# Redesigning a three-helix-face minibinder against a PRC-barrel domain protein

## The starting design and how it sits

The target is a PRC-barrel domain protein from Eubacteriales. The binder is a minibinder of 75 residues. Every structure and every binding outcome here is computed, a prediction resting on a score of the modelled interface, and none has been measured.

Target sequence: MRFSSLQCKDVINVNDGSKLGYVNDVEMDDACLCITCLVICRSSLMDYIKFFHGNQEMVLSMSQVVSIGEDVILVNI

Starting binder sequence: QITFRSIARMLQNGEAEQGLDFLRALAEKSDDPERARARVDAIEAVVASGESSSSQVREVFDSAILNHLLRILSQ

The two are predicted to dock like this:
């Protein structure tokens, strides 16, 4: 799976069905180079929106990810 | 912690050696380390000439690490 493909997927909370946003970045452990967290923003144009309005990012641990599908990332918050 | 954004910044801000070290480590975890190393060598040459490109870093990121690491989470 490509990082750019990951950024196109909707992030959905399975507990309430709400859309949390899109992946903006990933965090990796520098010892094992494993993805540890997803950095989520409300818009896929996060850098553009942050420039004009400021926006809050949400950081989710990979342990909160239920599945990564073709169009959707399911998380359990 | 290492992010795509932080690596791209290192290559642009005179911390290129540190950024390249991270990219080489990522390339070794790819499905095709020889090809990924060649891409990092190309980035190093561009950086050495005083240029840098976040799109080239994204290509290494896309080919070297995320395909490998995200397979653990596949459905």

In the model, the binder's first residues run along a target strand. Gln1 and Thr3 lie against the target's Glu27, and between them Ile2 shares a backbone-to-backbone hydrogen bond with Met28. In the first helix, Phe4 rests on the target's Phe3 while its backbone hydrogen-bonds to Asp25, and Arg5 forms salt bridges with Asp25 and Glu57, though it also sits near the like-charged Lys50.

The later helices add more. Binder Leu26 meets the target's Met28, and Lys29 reaches the backbone of Cys32. Arg58 hydrogen-bonds to Gln7, Phe61 covers Phe3, Val26 and Met28, and Asp62 pairs with Arg2 and hydrogen-bonds around Phe3 and Ser4. Leu69 and Leu73 lie against Ile35 and Ile68. The target therefore offers a mixed surface: greasy patches, with acidic residues along one edge.

## Arg5His and Leu26Arg

This design ranks lower than the start, which remains the working design. Binder Arg5 had paired with the target's Asp25 and Glu57, and Leu26 had rested on Met28. The model no longer places either replacement reliably. A likely reason is chemical mismatch: histidine carries less positive charge for the acids, and arginine brings charge to a greasy contact. The two effects cannot be separated here.

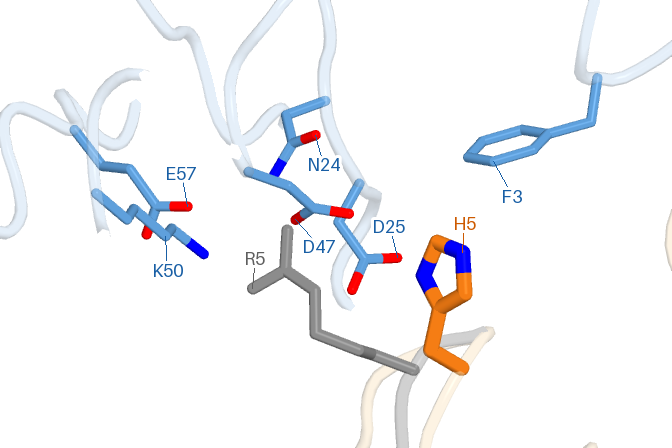
Close-up of Arg5His with the target's Asp25, Lys50 and Glu57 among the residues drawn; the old side chain is gray, the new one orange and the target blue. Dashes in these pictures mark polar contacts in a single prediction; the text counts only contacts that most of the models share.

## Phe4Tyr and Phe61Trp

Together these swaps are predicted to diminish binding, and the working design is unchanged. Both binder residues had touched the target's Phe3, with Phe61 also covering Val26 and Met28. Neither new side chain settles into a dependable position. Both replacements are still aromatic, so the loss may reflect a tight fit that dislikes added size, but the pair does not show which swap matters.

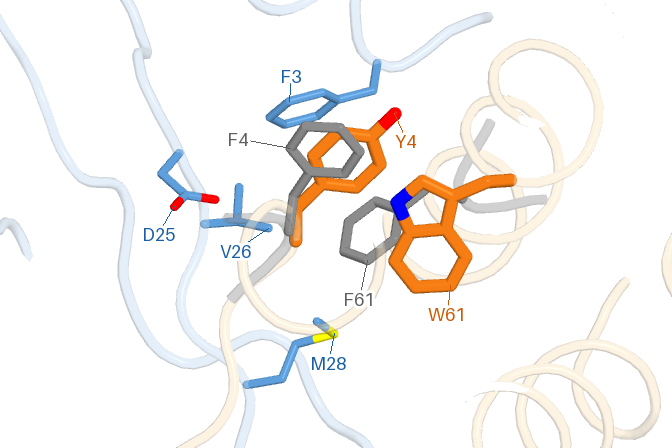
Close-up of Phe4Tyr and Phe61Trp with the target's Phe3, Asp25, Val26 and Met28.

## Gln1Gly

This single swap ranks higher and becomes the working design. Binder Gln1 had lain against the target's Glu27; Gly1, with no side chain, makes only light contact with Glu27 and Met28. Arg5 also loses its salt bridge with Asp25 in the new model. On paper the interface has shed contacts, so the contacts do not explain the predicted gain.

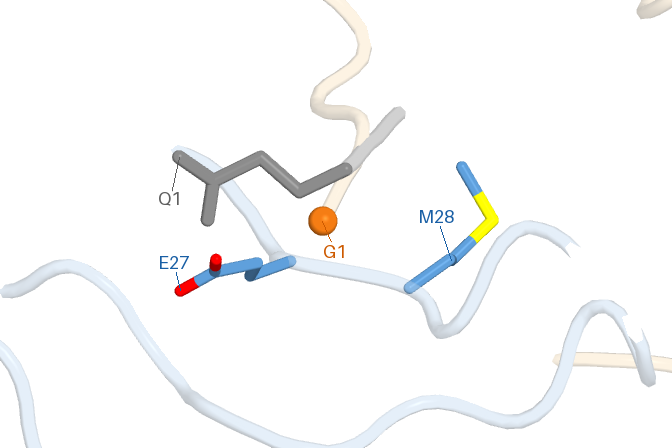
Close-up of Gln1Gly with the target's Glu27 and Met28.

## Thr3Val

Here the design ranks far lower, and the working design stays as it was. Binder Thr3 had touched the target's Asp25 and Glu27, and Val3 finds no reliable place. Valine is close to threonine in size but lacks the hydroxyl group, so the likely cost is the loss of polarity beside two acidic residues.

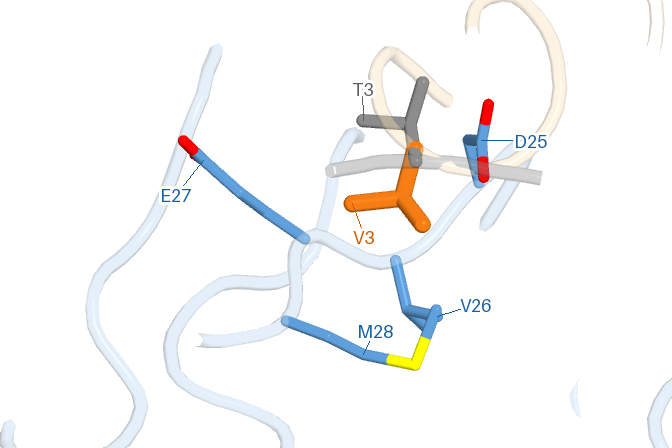
Close-up of Thr3Val, laid onto the earlier design's pose, with the target's Asp25, Val26, Glu27 and Met28.

## Phe4Ser and Lys29Tyr

The pair is predicted to diminish binding by a large margin and is not carried forward. In the working design, binder Phe4 covers the target's Phe3, Val26 and Met28, with its backbone hydrogen-bonded to Asp25, while Lys29 rests on Leu33. Both contacts become unreliable. Serine is too small and polar to replace a broad greasy contact, which probably contributes, although Lys29Tyr may share the blame.

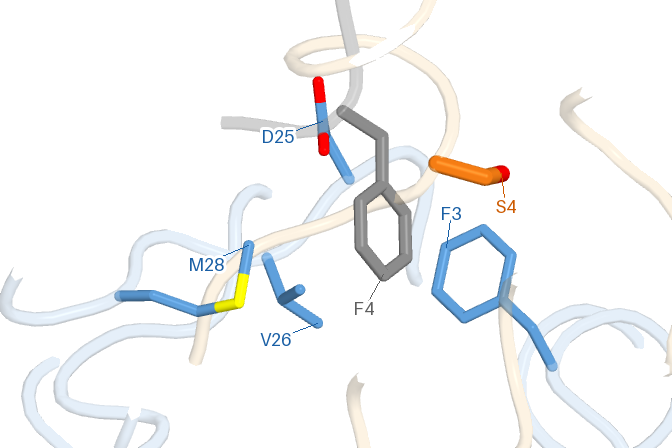
Close-up of Phe4Ser, laid onto the earlier design's pose, with the target's Phe3, Asp25, Val26 and Met28.

## Ser63Ala and Leu73Met

This design ranks about level with the working design, which is kept. Binder Ser63 had only grazed the target's Arg2, whereas Leu73 had rested on Leu6, Ile35 and Ile68. After the swaps, neither position holds a lasting contact. Losing Leu73's contacts would be expected to cost something, and the model does not show why the ranking holds.

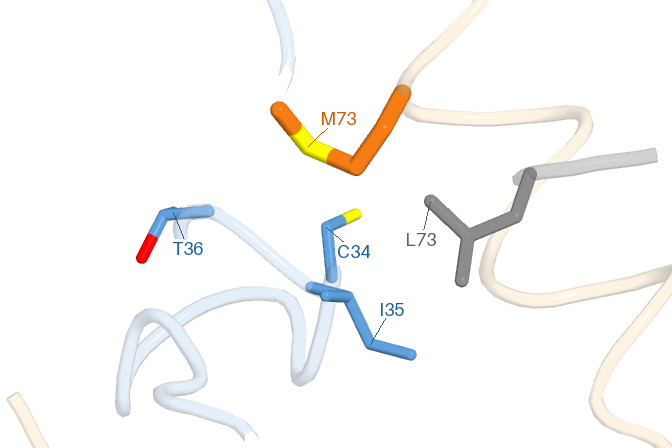
Close-up of Leu73Met, with the old binder laid onto the new pose, and the target's Cys34, Ile35 and Thr36.

## Leu70Tyr and Leu73Met

Again the ranking hardly moves, and the working design stays. Binder Leu70 had brushed the target's Met1 and Arg2; Tyr70 brushes Met1 alone. Met73 keeps a slight touch on Ile68 in place of Leu73's fuller contact with Leu6, Ile35 and Ile68. Methionine is still greasy, which may soften the change, but the thinner contacts leave the level result largely unexplained.

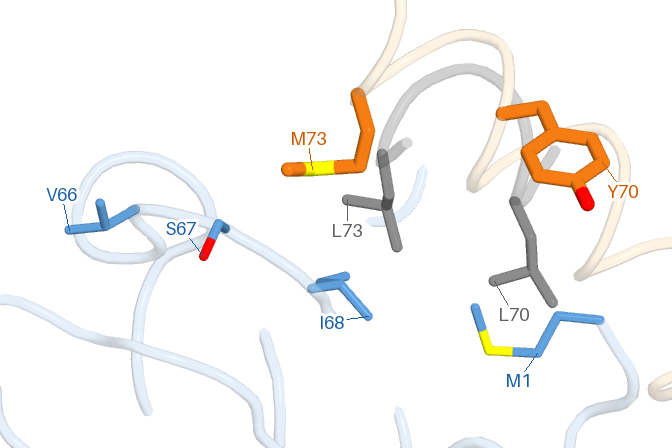
Close-up of Leu73Met and Leu70Tyr, with the old binder laid onto the new pose, and the target's Met1, Val66, Ser67 and Ile68.

## Leu26Ile and Lys29Arg

No clear change is predicted, so the working design is retained. Binder Leu26 had met the target's Leu33, and Ile26 meets Met28 instead. Arg29 keeps Lys29's contact with Leu33 and adds a hydrogen bond to the backbone of Cys32. Elsewhere, Phe22 now rests on Leu33, while Arg5 comes close to the like-charged Lys50. Both swaps preserve the character of the side chain, greasy for greasy and positive for positive, which plausibly explains the even result.

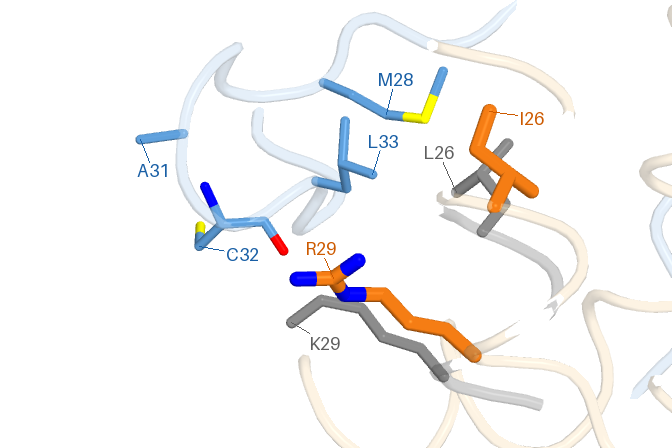
Close-up of Lys29Arg and Leu26Ile with the target's Met28, Ala31, Cys32 and Leu33.

## Gly1Gln and Ser52Gly

This combination ranks far lower and is set aside. It returns binder position 1 to its original glutamine, and Gln1 does not settle where Gly1 had lightly touched the target's Glu27 and Met28. Ser52 had no lasting target contact to lose. The result agrees with the earlier gain from Gln1Gly, but Ser52Gly could also contribute, for instance by loosening the chain, since glycine is flexible.

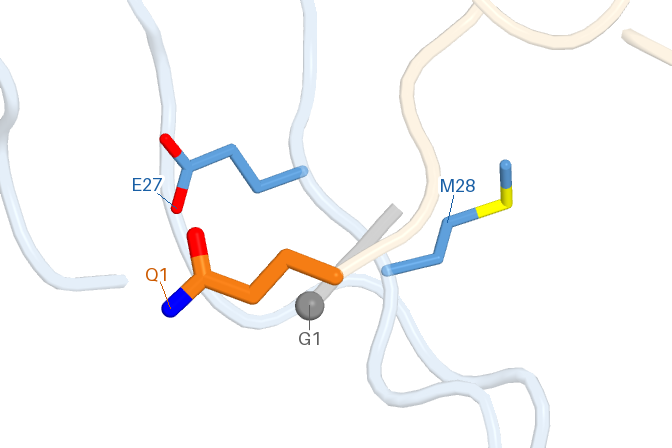
Close-up of Gly1Gln with the target's Glu27 and Met28.

## Phe4Asn

Alone, this swap is predicted to weaken binding greatly, and the working design does not change. Binder Phe4's contacts with the target's Phe3, Val26 and Met28 have no dependable counterpart in Asn4. Asparagine is smaller and polar, so it is poorly suited to a greasy patch. With only one edit made, the drop can be assigned to position 4.

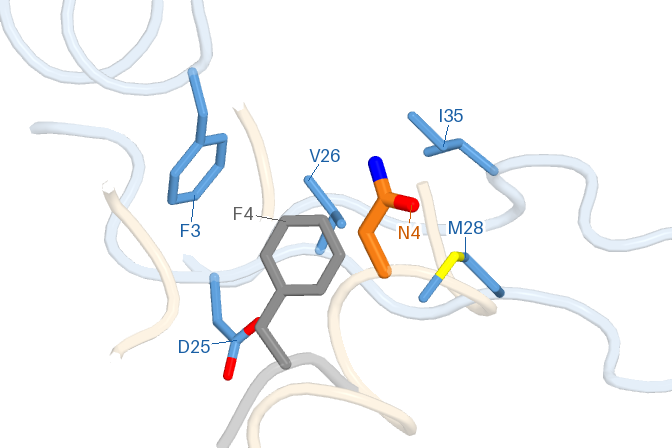
Close-up of Phe4Asn, laid onto the earlier design's pose, with the target's Phe3, Asp25, Val26, Met28 and Ile35.

## Ala25Phe and Leu73Ile

The pair ranks far lower, leaving the working design in place. Binder Ala25 had lightly touched the target's Leu33, and Leu73 had rested on Leu6, Ile35 and Ile68. Neither new residue is placed reliably. Phenylalanine is much larger than alanine and may crowd a close approach, while leucine to isoleucine is the milder change. That makes Ala25Phe the likelier culprit, without proving it.

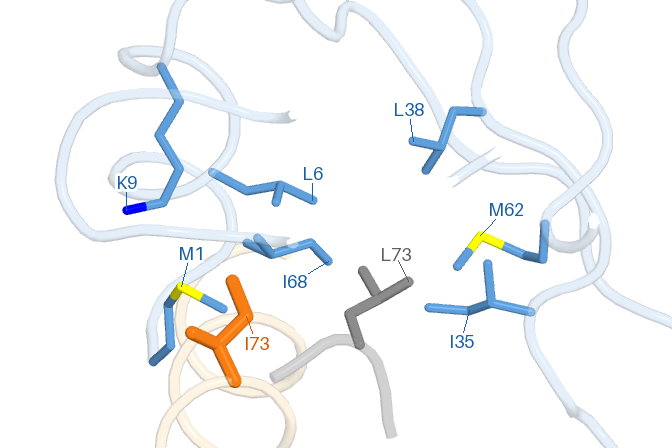
Close-up of Leu73Ile, laid onto the earlier design's pose, with target residues including Met1, Leu6, Ile35, Met62 and Ile68.

## Phe22His and Leu26Ile

This design comes out about even, and the working design is kept. Binder Phe22 had only skimmed the target's Asp30 and Leu33, and His22 makes no lasting contact. Ile26 moves from Leu33 to Met28, as it did beside Lys29Arg. Phe22 had little contact to give up, and isoleucine stays greasy, which fits the small effect.

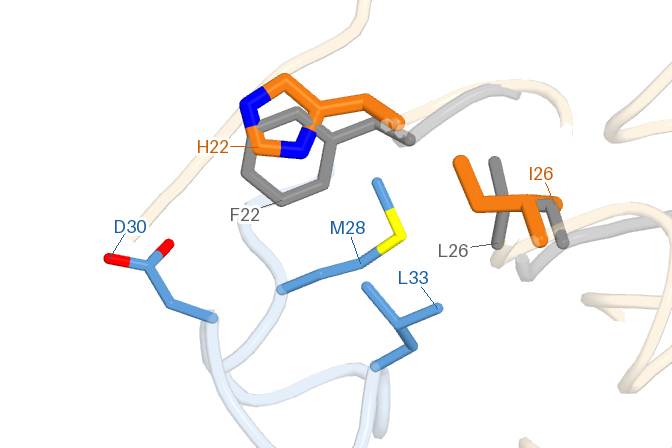
Close-up of Leu26Ile and Phe22His with the target's Met28, Asp30 and Leu33.

## Phe4His

Binding is predicted to fall sharply with this single swap, which is not carried forward. Binder His4 has a ring, yet the model cannot place it dependably against the target's Phe3, Val26 and Met28. Histidine is smaller and more polar than phenylalanine, so an aromatic ring alone does not appear to be enough here.

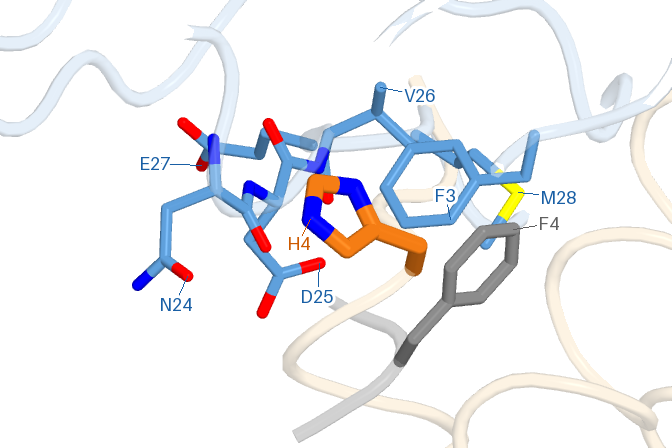
Close-up of Phe4His, laid onto the earlier design's pose, with target residues including Phe3, Asp25, Val26 and Met28.

## Thr3Lys

This design also ranks far lower, and the working design stands. A positive charge near the target's Asp25 and Glu27 might seem attractive, but Lys3 does not settle where Thr3 had touched both. Lysine is much longer than threonine, so size is a plausible obstacle. Taken with Thr3Val, the result suggests that the position calls for a side chain both small and polar.

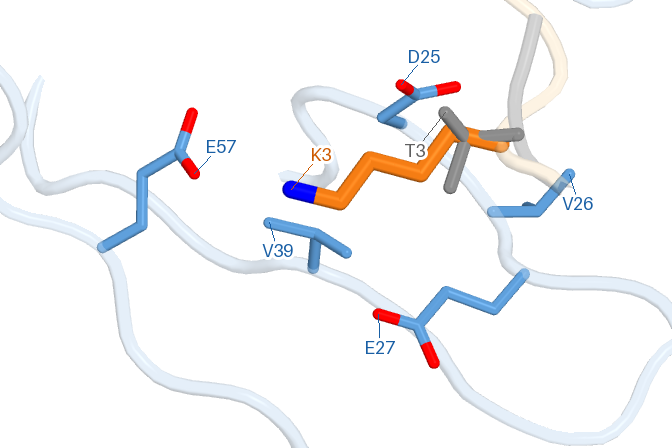
Close-up of Thr3Lys with target residues including Asp25, Val26, Glu27 and Glu57.

## Gly1Arg and Lys29Trp

Together these swaps rank far lower, and neither is kept. Binder Gly1 had lightly touched the target's Glu27 and Met28, and Lys29 had rested on Leu33; both replacements lose a reliable position. Arginine's charge could in principle suit Glu27, so bulk may be the problem at position 1. Tryptophan is also much larger than lysine, and the design cannot divide the loss between them.

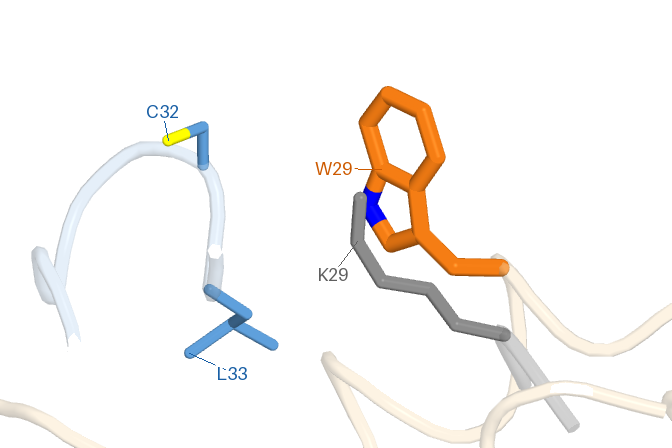
Close-up of Lys29Trp, laid onto the earlier design's pose, with the target's Cys32 and Leu33.

## Asp62Gln and Asn67Val

The ranking stays roughly level, and so does the choice of working design. Binder Asp62 had hydrogen-bonded to the backbone of the target's Ser4; Gln62 makes no lasting contact. Position 67 has none before or after. The whole pose shifts, and Thr3 loses its touch on Asp25. The contacts do not show what offsets these losses.

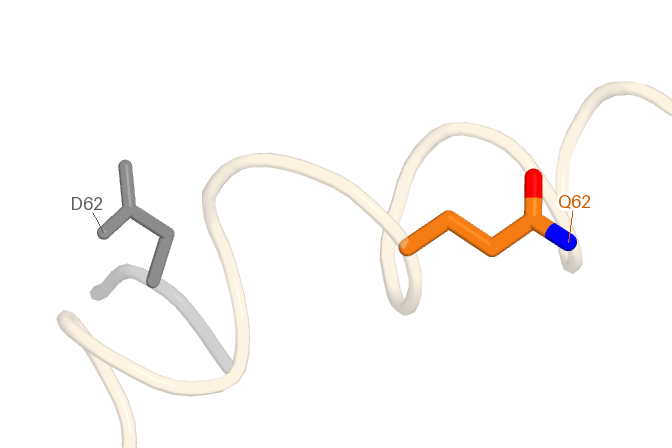
Close-up of Asp62Gln, with the old binder laid onto the new pose and no target residue near enough to be drawn.

## Thr3Ser and Ile72Gln

This pair is predicted to boost binding and becomes the working design. Binder Ser3 hydrogen-bonds to the target's Asp25 and still rests on Glu27. Gln72 hydrogen-bonds to the backbone of Leu33 and touches Cys34, where Ile72 had no lasting contact. As the pose shifts, Phe4 gains a backbone-to-backbone hydrogen bond with Val26, Lys29 reaches the backbone of Ala31, and Leu26 trades Leu33 for Cys32. The added polar contacts plausibly help, but the credit cannot be split between the swaps.

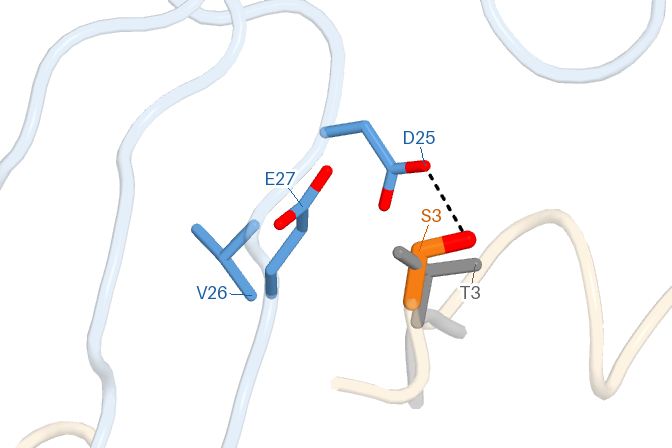
Close-up of Thr3Ser with the target's Asp25, Val26 and Glu27.

## Ser55Pro and Leu73Met

The design ranks far lower, so the working design remains. Binder Leu73 had covered the target's Met1, Leu6, Ile35, Met62 and Ile68, and Met73 keeps only Ile68. Ser55 had no lasting contact. The pose shifts again: Phe4 loses its bond to Val26's backbone and Leu26 its touch on Cys32, while Lys29 moves from the backbone of Ala31 to that of Cys32. Leu66 gains Met1, and His68 gains the backbone of Leu33. Leu73Met was level in two earlier pairs, so Ser55Pro is a suspect, perhaps because proline can disturb a helix. The background differs, however, and neither swap is isolated.

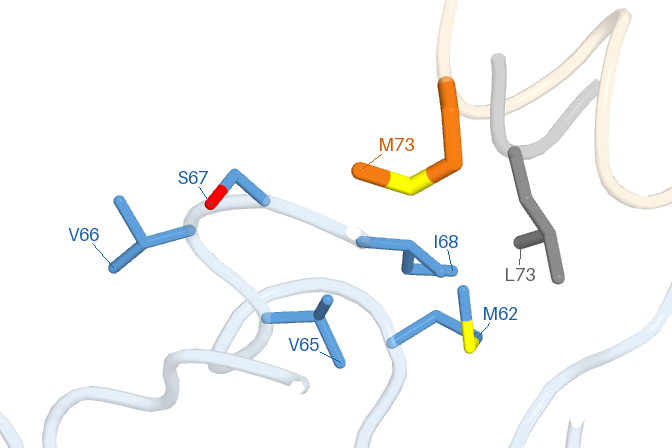
Close-up of Leu73Met, with the old binder laid onto the new pose, and the target's Met62, Val65, Val66, Ser67 and Ile68.

## Ile2Pro and Arg58Tyr

These swaps together rank higher and become the working design. Binder Pro2 keeps both the backbone-to-backbone hydrogen bond with the target's Met28 and the contact with its side chain. The larger change is at position 58: Arg58 had touched Phe51, while Tyr58 meets Phe3, Gln7, Asp47, Tyr48 and Phe51 and hydrogen-bonds to Gln7. Elsewhere, Ala25 reaches Cys32, Asp62 pairs with Arg2, and Leu69 meets Met28, at the cost of Leu26's contact with Met28. Tyrosine can offer both a greasy ring and a polar group to this mixed patch, a likely reason for the gain, though Ile2Pro may contribute.

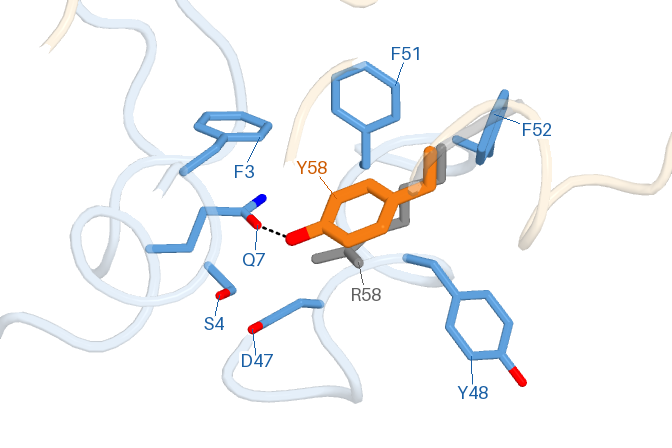
Close-up of Arg58Tyr with target residues including Phe3, Gln7, Asp47, Tyr48 and Phe51.

## The best design

The last working design is the best overall, and it is predicted to bind far better than the start. It carries Gln1Gly, Ile2Pro, Thr3Ser, Arg58Tyr and Ile72Gln, and the model places its interface with confidence.

Final binder sequence: GPSFRSIARMLQNGEAEQGLDFLRALAEKSDDPERARARVDAIEAVVASGESSSSQVYEVFDSAILNHLLRQLSQ

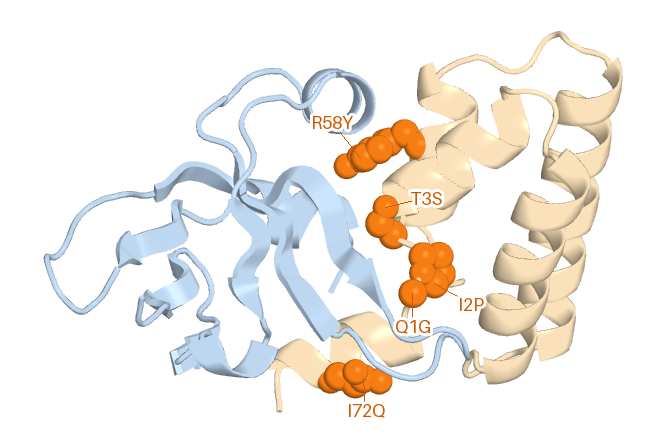
The whole final complex, with the target in pale blue, the binder in pale orange and the side chains that differ from the start as orange spheres.

## What this target wants from a binder

The predictions favor a slim leading strand followed by a firm greasy anchor. At binder position 1, glycine ranks higher than glutamine when tested alone, and the designs that put glutamine or arginine back, each with a second swap, rank far lower. At position 3, beside the target's Asp25 and Glu27, a small hydroxyl side chain is favored. Valine and lysine each fail alone in the predictions, while serine appears in a better design alongside Ile72Gln.

Position 4 carries the clearest lesson. Phenylalanine covers the target's Phe3, Val26 and Met28, and asparagine or histidine alone costs a great deal. Serine and tyrosine also rank lower, though each was tested with another swap.

At position 58, tyrosine is promising against the patch formed by Phe3, Gln7, Tyr48 and Phe51, and at position 72 glutamine may help by reaching the backbone near Leu33. Both arrived in pairs, so their separate worth is unsettled.

Other positions appear more forgiving. Position 26 accepts leucine or isoleucine, and position 29 accepts lysine or arginine, while the designs with a charge at 26 or a large aromatic at 29 rank lower, always in company. Leucine at 73 makes broad greasy contact, yet methionine there gives mixed results. Asp62 forms several polar contacts in the final model, although an earlier design without it held level.

What the predictions advise against is bulk at positions 1 and 3, loss of the greasy ring at position 4, and, more tentatively, a large side chain at position 25 or a proline at position 55. Contact counts alone are a poor guide: Gln1Gly ranks higher with fewer contacts, and several designs lose contacts without losing rank.